# Interface mutations in a minibinder against a HIT domain-containing protein

The starting design is a 75-residue helical minibinder that lays its second and third helices across a loop-rich surface of a HIT domain-containing protein from Mycoplasmatota.

Target sequence: MEEIHLTFKKIINRELASEIIYEDEKVIAIMDKFPYNPGHFLVITKNHSVNLKDSKTDDITYAFAKAVELANVRRKEGHFEDFKVVVNNGRDAGQVIDHLHIHIIPFYPKDKKEK

Starting design: MTDRERFRAVVDRLPERARRALGDRYDEDVARYVRALQDRMRAIIRNRDDYTDEEWAELKAKNLRAFDEFLELLR

Backbone model:
């Protein structure tokens, strides 16, 4: 049985399937399997750190910039307009997997009728 | 019983379902992860009116399928 906190390392190494939307030498971006809203995705650092408490500043800067860039690409493609950028930083803040990841969570208008 | 109420009932039982499926593998890390998923699904339920019927159906299906796949991986 695989440990939960190796999940992202296995995705990076293609040992566990995921829906990858972007990848470079420093980050991988995947759709969240448990979306809070449609289009919810993650930007995950390849250089392992647990969270923002032990991450190198350059890794944080790159990952946040890339997360915002990817969000805006998808926004311009029509997937959503508004979004949150979230890091659950620590167990009491809701972090479960001990590998730094940034959530991009789209939000949609409440006052529009469907149909 | 409404569709929202049915989904809430399923979500409320997720810890019991995971414990039954995993037995001794249901450790503290798994329990915390299940609670986090449960809380995320409860937020979706609270925000039901923010979704179209299609979005709602998709969110329910994706979260429940992902939960079943999660249990299979830990089996």
């Amino acid at each position: 049985m695989e440990e939960i906190h190796l999940t992202f390392k296995k995705i990076i190494n293609r040992e566990l399937a995921s829906e990858i939307i972007y990848e470079d030498e420093k980050v991988i971006a995947i759709m969240d399997k448990f979306p809070y809203n449609p289009g919810h995705f993650l930007v995950i650092t390849k250089n392992h750190s647990v969270n923002l408490k032990d991450s190198k500043t350059d890794d944080i800067t790159y990952a946040f910039a890339k997360a915002v860039e990817l969000a805006n690409v998808r926004r311009k493609e029509g997937h959503f307009e508004d979004f949150k950028v979230v890091v659950n930083n620590g167990r009491d803040a809701g972090q479960v997997i001990d590998h730094l990841h940034i959530h991009i969570i789209p939000f949609y208008p409440k006052d529009k009728k469907e149909k | 019983m409404t569709d929202r109420e049915r989904f809430r009932a399923v979500v409320d039982r997720l810890p019991e379902r995971a414990r039954r499926a995993l037995g001794d593998r249901y450790d503290e890390d798994v329990a915390r992860y299940v609670r986090a998923l449960q809380d995320r699904m409860r937020a979706i339920i609270r925000n039901r009116d923010d979704y179209t019927d299609e979005e709602w159906a998709e969110l329910k299906a994706k979260n429940l399928r992902a939960f079943d796949e999660f249990l299979e991986l830990l089996r």

Binder L37, M41, N63 and A66 surround target F34, while binder R40 forms a salt bridge with target D32. On one side, binder Y33 meets target I4, V96 and I97; on the other, binder I44, N47, Y51 and L59 line the target loop from P35 to P38. All structures and changes in binding here come from prediction, not measurement. Each design is made from, and compared with, the best so far, called the parent.

## Y33F

Binder Y33, in helix 2, loses its hydroxyl where it lies against target I4, V96 and I97. The design scores above the start and becomes the parent. Phenylalanine keeps those contacts, and binder D29 gains a hydrogen bond to target H5. The ring alone appears sufficient for this hydrophobic patch.

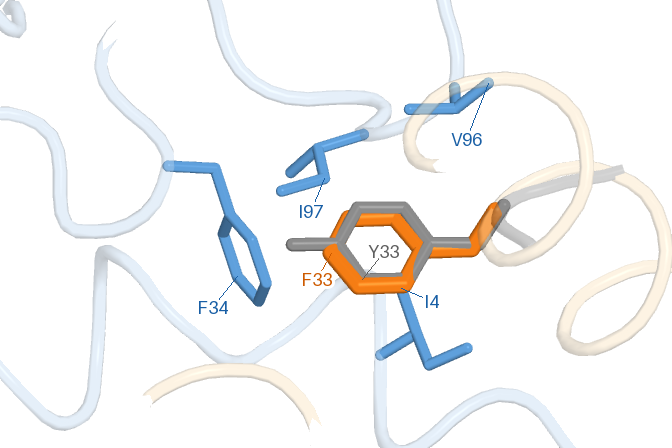
Y33F beside target I4, F34, V96 and I97, with the old side chain gray, the new one orange and target residues blue. Dashes in these pictures mark polar contacts in a single prediction; the text goes by what most predictions agree on, which may be fewer bonds.

## A36Y

Tyrosine replaces binder A36, a small helix 2 residue touching target V96. The modelled interaction gets weaker, so alanine stays. The tyrosine still touches V96 and binder R40 gains a hydrogen bond to target H40, but binder I44 and Y51 lose contacts with target Y36 and N37. The added bulk may shift the helix.

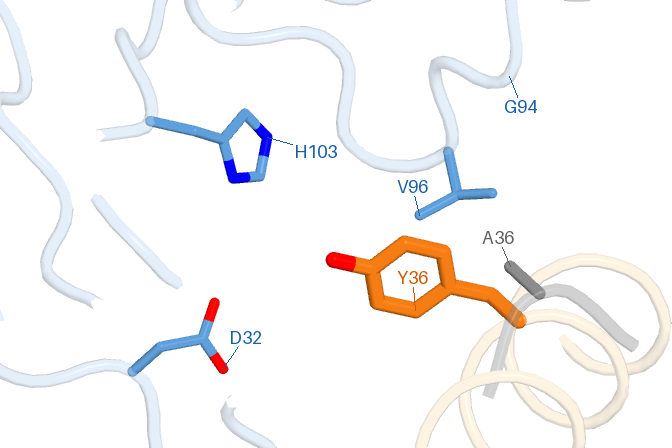
A36Y with target D32, G94, V96 and H103.

## L37D/N47Y

Both mutations fall in helix 2, where binder L37 rests against target F34 and binder N47 hydrogen-bonds to target Y36. The pair is predicted to be very harmful and is dropped. The binder can no longer be placed reliably. Burying a carboxylate against F34 is a plausible cause, although N47Y may contribute.

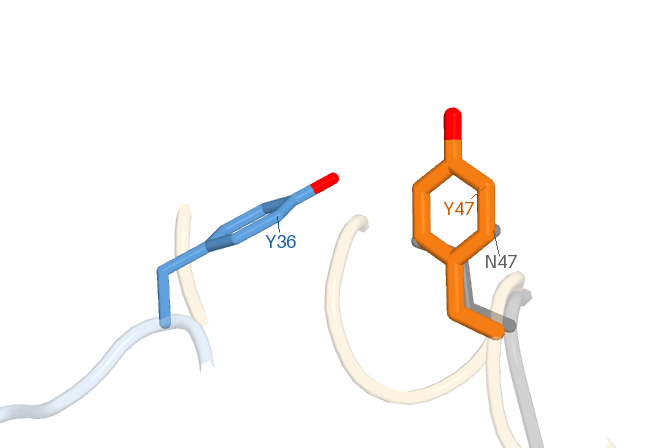
N47Y near target Y36, overlaid on the parent's pose.

## A66Y

Binder A66, which contacts target K33 and F34 from helix 3, becomes tyrosine. This design scores below the parent and is set aside. The ring reaches the same partners, while binder I44, E55 and L59 lose contacts along the target's P35–P38 loop, suggesting that its size disturbs the fit there.

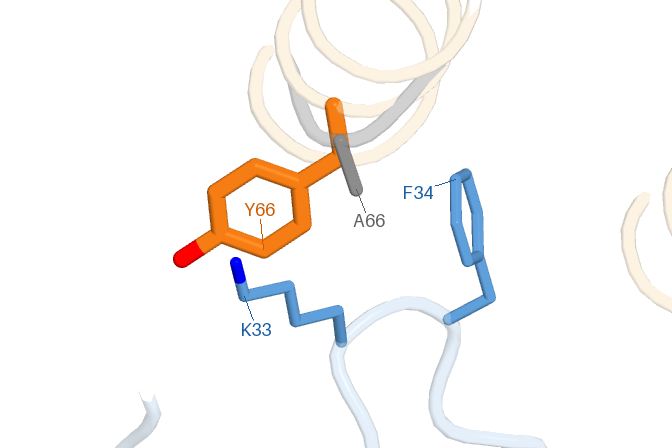
A66Y beside target K33 and F34.

## T52D/N63E

Acidic residues replace binder T52, a loop residue grazing target K113, and binder N63, which touches target F34 and hydrogen-bonds to the P35 backbone. Together they are predicted to weaken binding greatly, and neither is kept. No dependable pose emerges. Negative charge may be poorly accommodated beside F34 and backbone carbonyls, but the two effects cannot be separated.

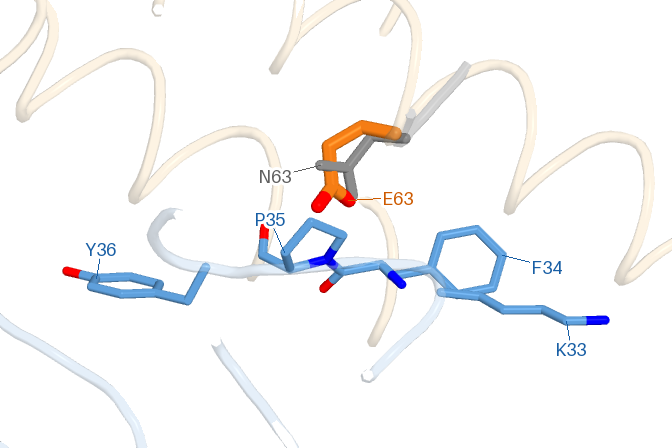
N63E on the parent's pose, with target K33, F34, P35 and Y36.

## L59F/N63R

In helix 3, binder L59 contacts target P35, N37 and P38, a turn from N63 and its backbone hydrogen bond. With phenylalanine and arginine in their places, the modelled interaction is about unchanged, and the parent stands. Binder F59 has no lasting target contact, R63 lies along target F34 and P35, and binder F67 reaches F34. This may offset contacts lost at target Y36.

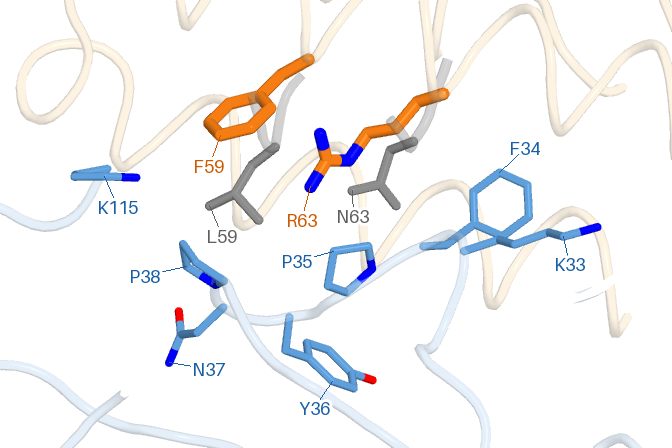
L59F and N63R with target K33 through P38 and K115.

## R48K/L59K

Lysines replace binder R48, a loop residue without a stable target partner, and L59, which sits against target P35, N37 and P38. The design scores far below the parent and is discarded. Its placement is uncertain, but a charge at position 59 probably suits the target's prolines poorly; R48K is not tested alone.

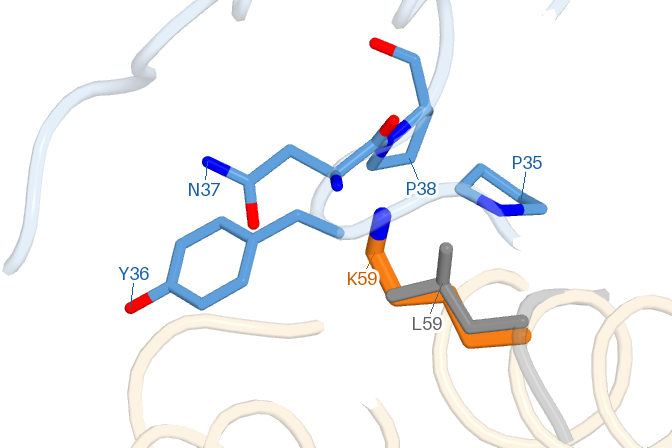
L59K superimposed on the parent's pose beside target P35, Y36, N37 and P38.

## D27S/L73E

Binder D27, in a loop, hydrogen-bonds to the backbone of target M1, and binder L73 touches target L16. Changing them to serine and glutamate is predicted to strengthen binding, and both carry forward. S27 now hydrogen-bonds to target E2, which binder D29 also contacts, and E73 still touches L16. Removing a negative charge near E2 may help, though either mutation could be responsible.

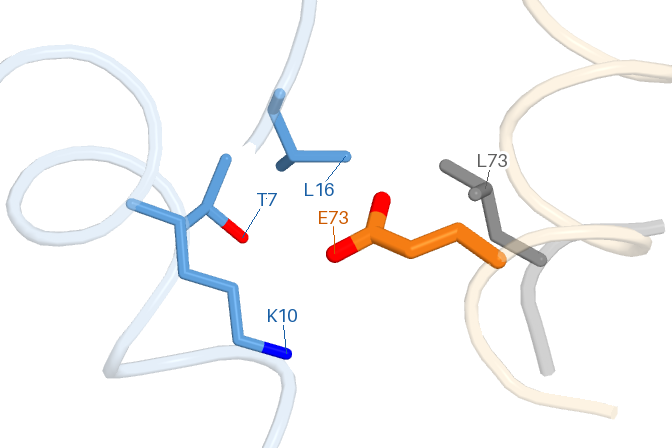
L73E with target T7, K10 and L16.

## F33Y/D49E

Binder F33, against target I4, V96 and I97, reverts to tyrosine, and loop residue D49, with no consistent target contact, becomes glutamate. The modelled interaction gets stronger, making this the parent. Y33 keeps the same partners, E49 gains none, and binder N47 forms a hydrogen bond to target Y36. The mutated residues' own contacts do not explain the gain.

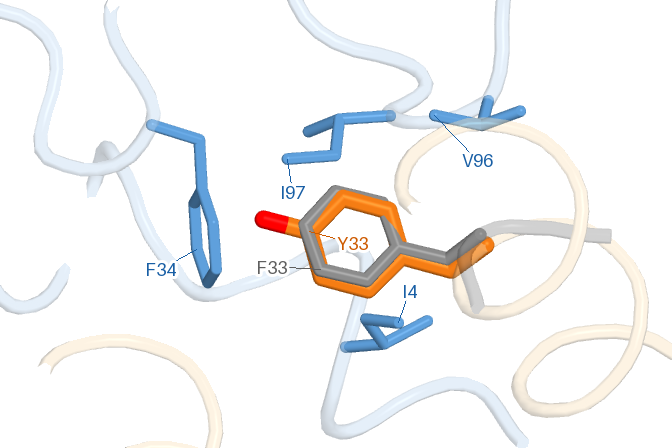
F33Y among target I4, F34, V96 and I97.

## I44V

Valine shortens binder I44, which leans on target Y36 from helix 2. The mutation is predicted to be harmful and is not kept. V44 only brushes target P35 and Y36, and binder N63 loses its hydrogen bond to the P35 backbone. Isoleucine's extra carbon seems necessary to reach this loop.

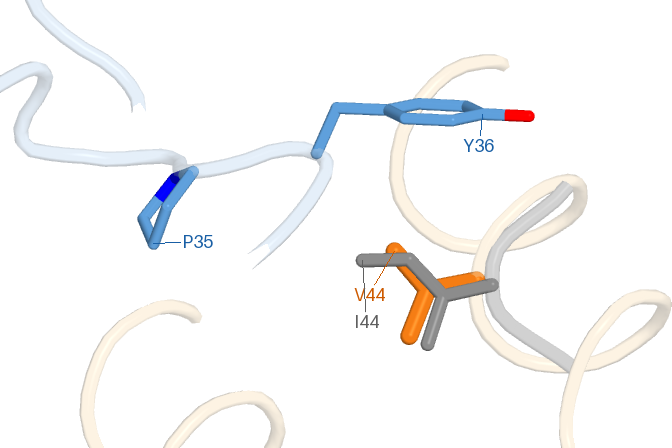
I44V next to target P35 and Y36.

## Y33F

Binder Y33, still against target I4, V96 and I97, again becomes phenylalanine, now alongside S27, E49 and E73. This time the mutation is predicted to be harmless but no help, so tyrosine remains. The ring's contacts persist, while binder F67 leaves target F34. The hydroxyl apparently matters little here, which points to D49E as the likelier contributor in F33Y/D49E.

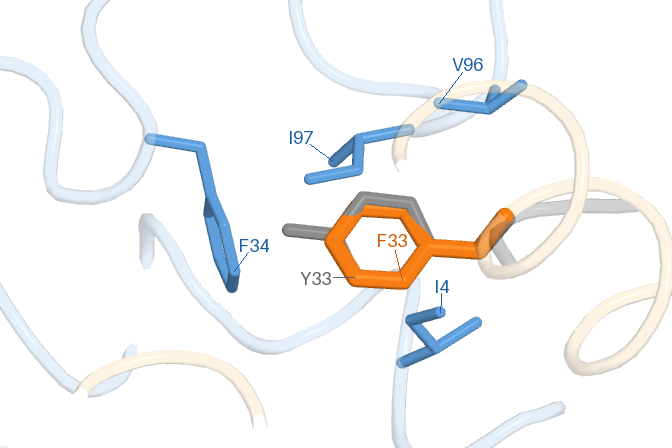
Y33F with target I4, F34, V96 and I97.

## R32Y/N47F

Aromatic residues replace binder R32, close to the like-charged target R91, and binder N47, hydrogen-bonded to target Y36. The modelled interaction becomes much weaker, and the parent is retained. With no reliable pose, the cause is unclear. Any relief of repulsion may be outweighed by the new rings' bulk or the loss of polar contacts.

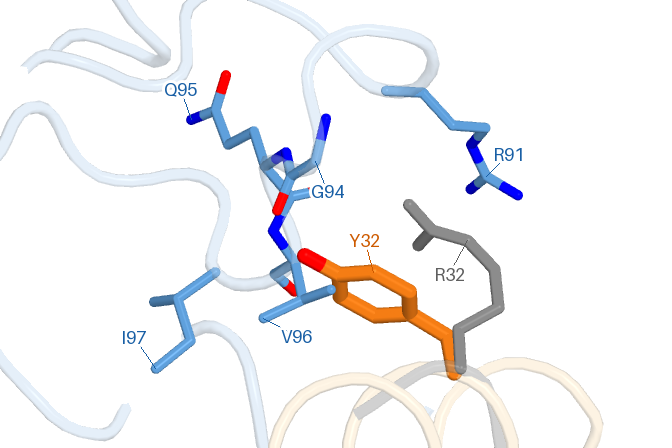
R32Y laid onto the parent's pose, with target R91, G94, Q95, V96 and I97.

## Y33M/D50A

Methionine replaces binder Y33 at target I4, V96 and I97, and alanine replaces binder D50, salt-bridged to target K110. The design scores below the parent and is dropped. M33 keeps the hydrophobic contacts, but A50 hardly reaches K110, and binder N47 and Y51 lose hydrogen bonds to target Y36. Either the missing salt bridge or methionine's flexibility could be costly.

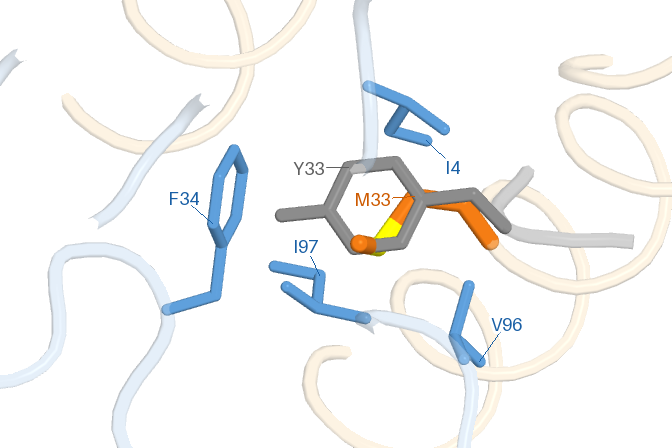
Y33M beside target I4, F34, V96 and I97.

## Y51F/E58S

Binder loop residue Y51 hydrogen-bonds to target N37 and the Y36 backbone, whereas binder E58 has no regular target partner. Mutating them to phenylalanine and serine leaves predicted binding about level, and the parent stays. F51 settles against target P38, and binder E55 gains a salt bridge with target K112, perhaps compensating for the lost hydrogen bonds.

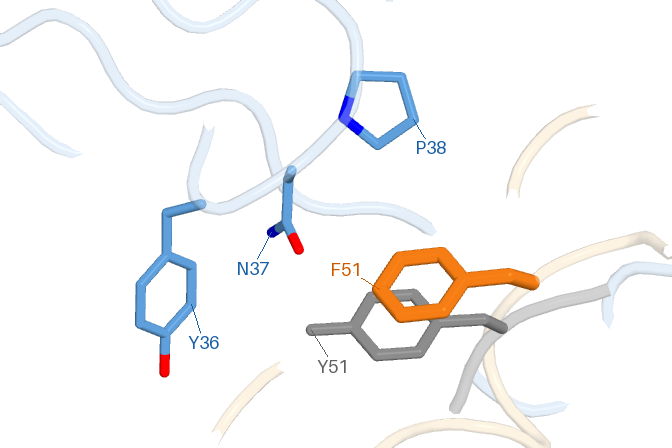
Y51F with target Y36, N37 and P38.

## Y51L/L59T

Leucine replaces binder Y51, bonded to target Y36 and N37, and threonine replaces binder L59, against target P35, N37 and P38. This pair is predicted to weaken binding sharply and is rejected. L51 touches P38, T59 only skims the prolines, and binder D50 loses its salt bridge to target K110. Shrinking both side chains probably leaves the target loop poorly supported.

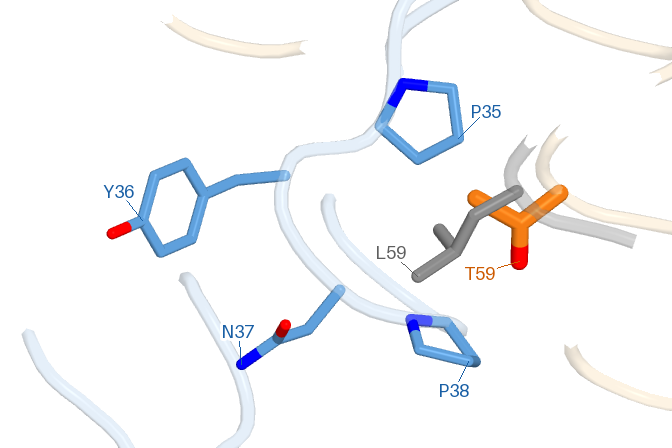
L59T near target P35, Y36, N37 and P38.

## E28L/N63L

Leucines replace binder E28, which makes no sustained target contact, and N63, which touches target F34 and bonds to the P35 backbone. The modelled interaction weakens, and neither carries forward. L63 contacts F34 without that hydrogen bond, and the binder also loses polar contacts to target Y36 and K110. Leucine's packing may not repay these losses, although E28L could play a part.

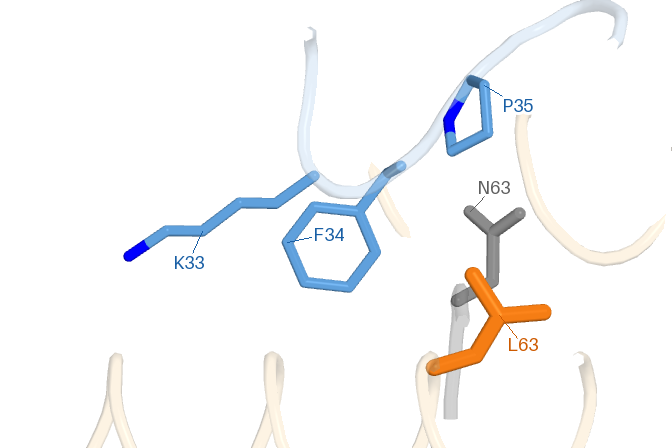
N63L with target K33, F34 and P35.

## R13E/N63F

Binder R13, in helix 1 and without a persistent target contact, becomes glutamate, while N63, at target F34 and the P35 backbone, becomes phenylalanine. The design scores above the parent and replaces it. F63 gives up the hydrogen bond but meets F34, as binder Y33 now does. Binder R48 bonds to the target Y36 backbone and binder E55 pairs with target K113, while binder M41, N47 and D50 lose contacts. An aromatic ring may suit F34 better than leucine does, but the charge reversal could also contribute.

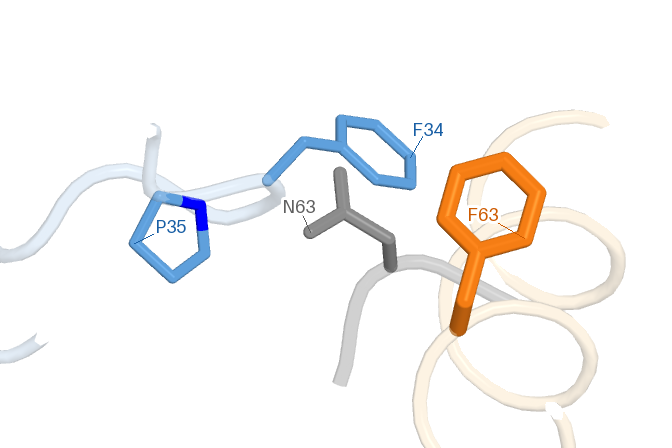
N63F beside target F34 and P35.

## L37W/L74Y

Larger aromatics replace binder L37, against target F34, and binder L74, against target E3 and I4. The combination is predicted to be strongly harmful and is not adopted. No trustworthy arrangement of the complex is found. Crowding at either site is a reasonable inference.

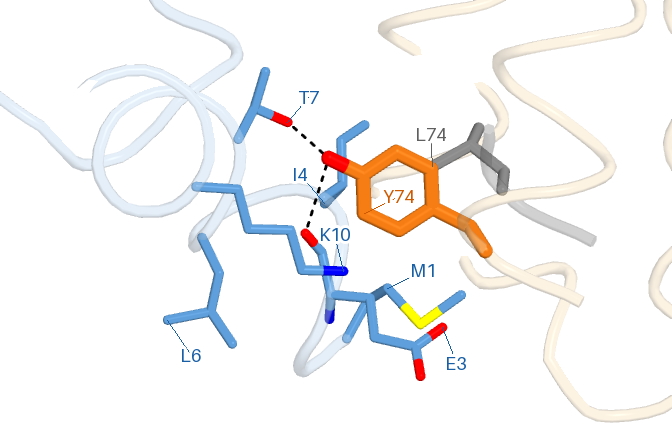
L74Y overlaid on the parent's pose, with target M1, E3, I4, L6, T7 and K10.

## R13E/D27S/D49E/N63F/L73E

The best design overall comes from the R13E/N63F step and differs from the start by these five mutations. It scores far above the start, and its interface is predicted with confidence.

Final design: MTDRERFRAVVDELPERARRALGDRYSEDVARYVRALQDRMRAIIRNREDYTDEEWAELKAKFLRAFDEFLEELR

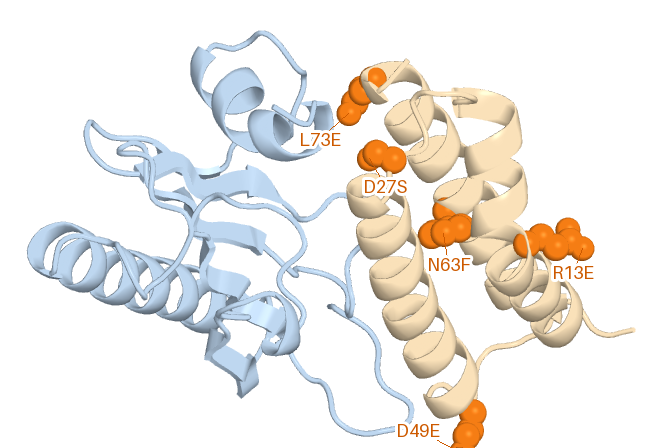
The final complex, with the target pale blue, the binder pale orange and side chains that differ from the start as orange spheres.

The predictions favor a hydrophobic, aromatic-rich enclosure for target F34, built from binder Y33, L37, F63, A66, F67 and F70. Binder position 33 also covers target I4, V96 and I97, where either tyrosine or phenylalanine serves, and binder V30, F70 and L74 add to the cover on I4. Target Y36 is better met by isoleucine than by valine at binder position 44. Polar side chains border this core: binder R40, E55 and E73 pair with target D32, K113 and K33, respectively, and binder S27, D29 and R48 supply hydrogen bonds.

The predictions favor alanine over tyrosine at binder positions 36 and 66. Paired mutations suggest, less certainly, avoiding aspartate or tryptophan at 37, aromatics at 47, lysine or threonine at 59, and glutamate or leucine at 63. Added bulk is favored only where it appears to fit without pulling the binder away from the target's F34–P38 loop.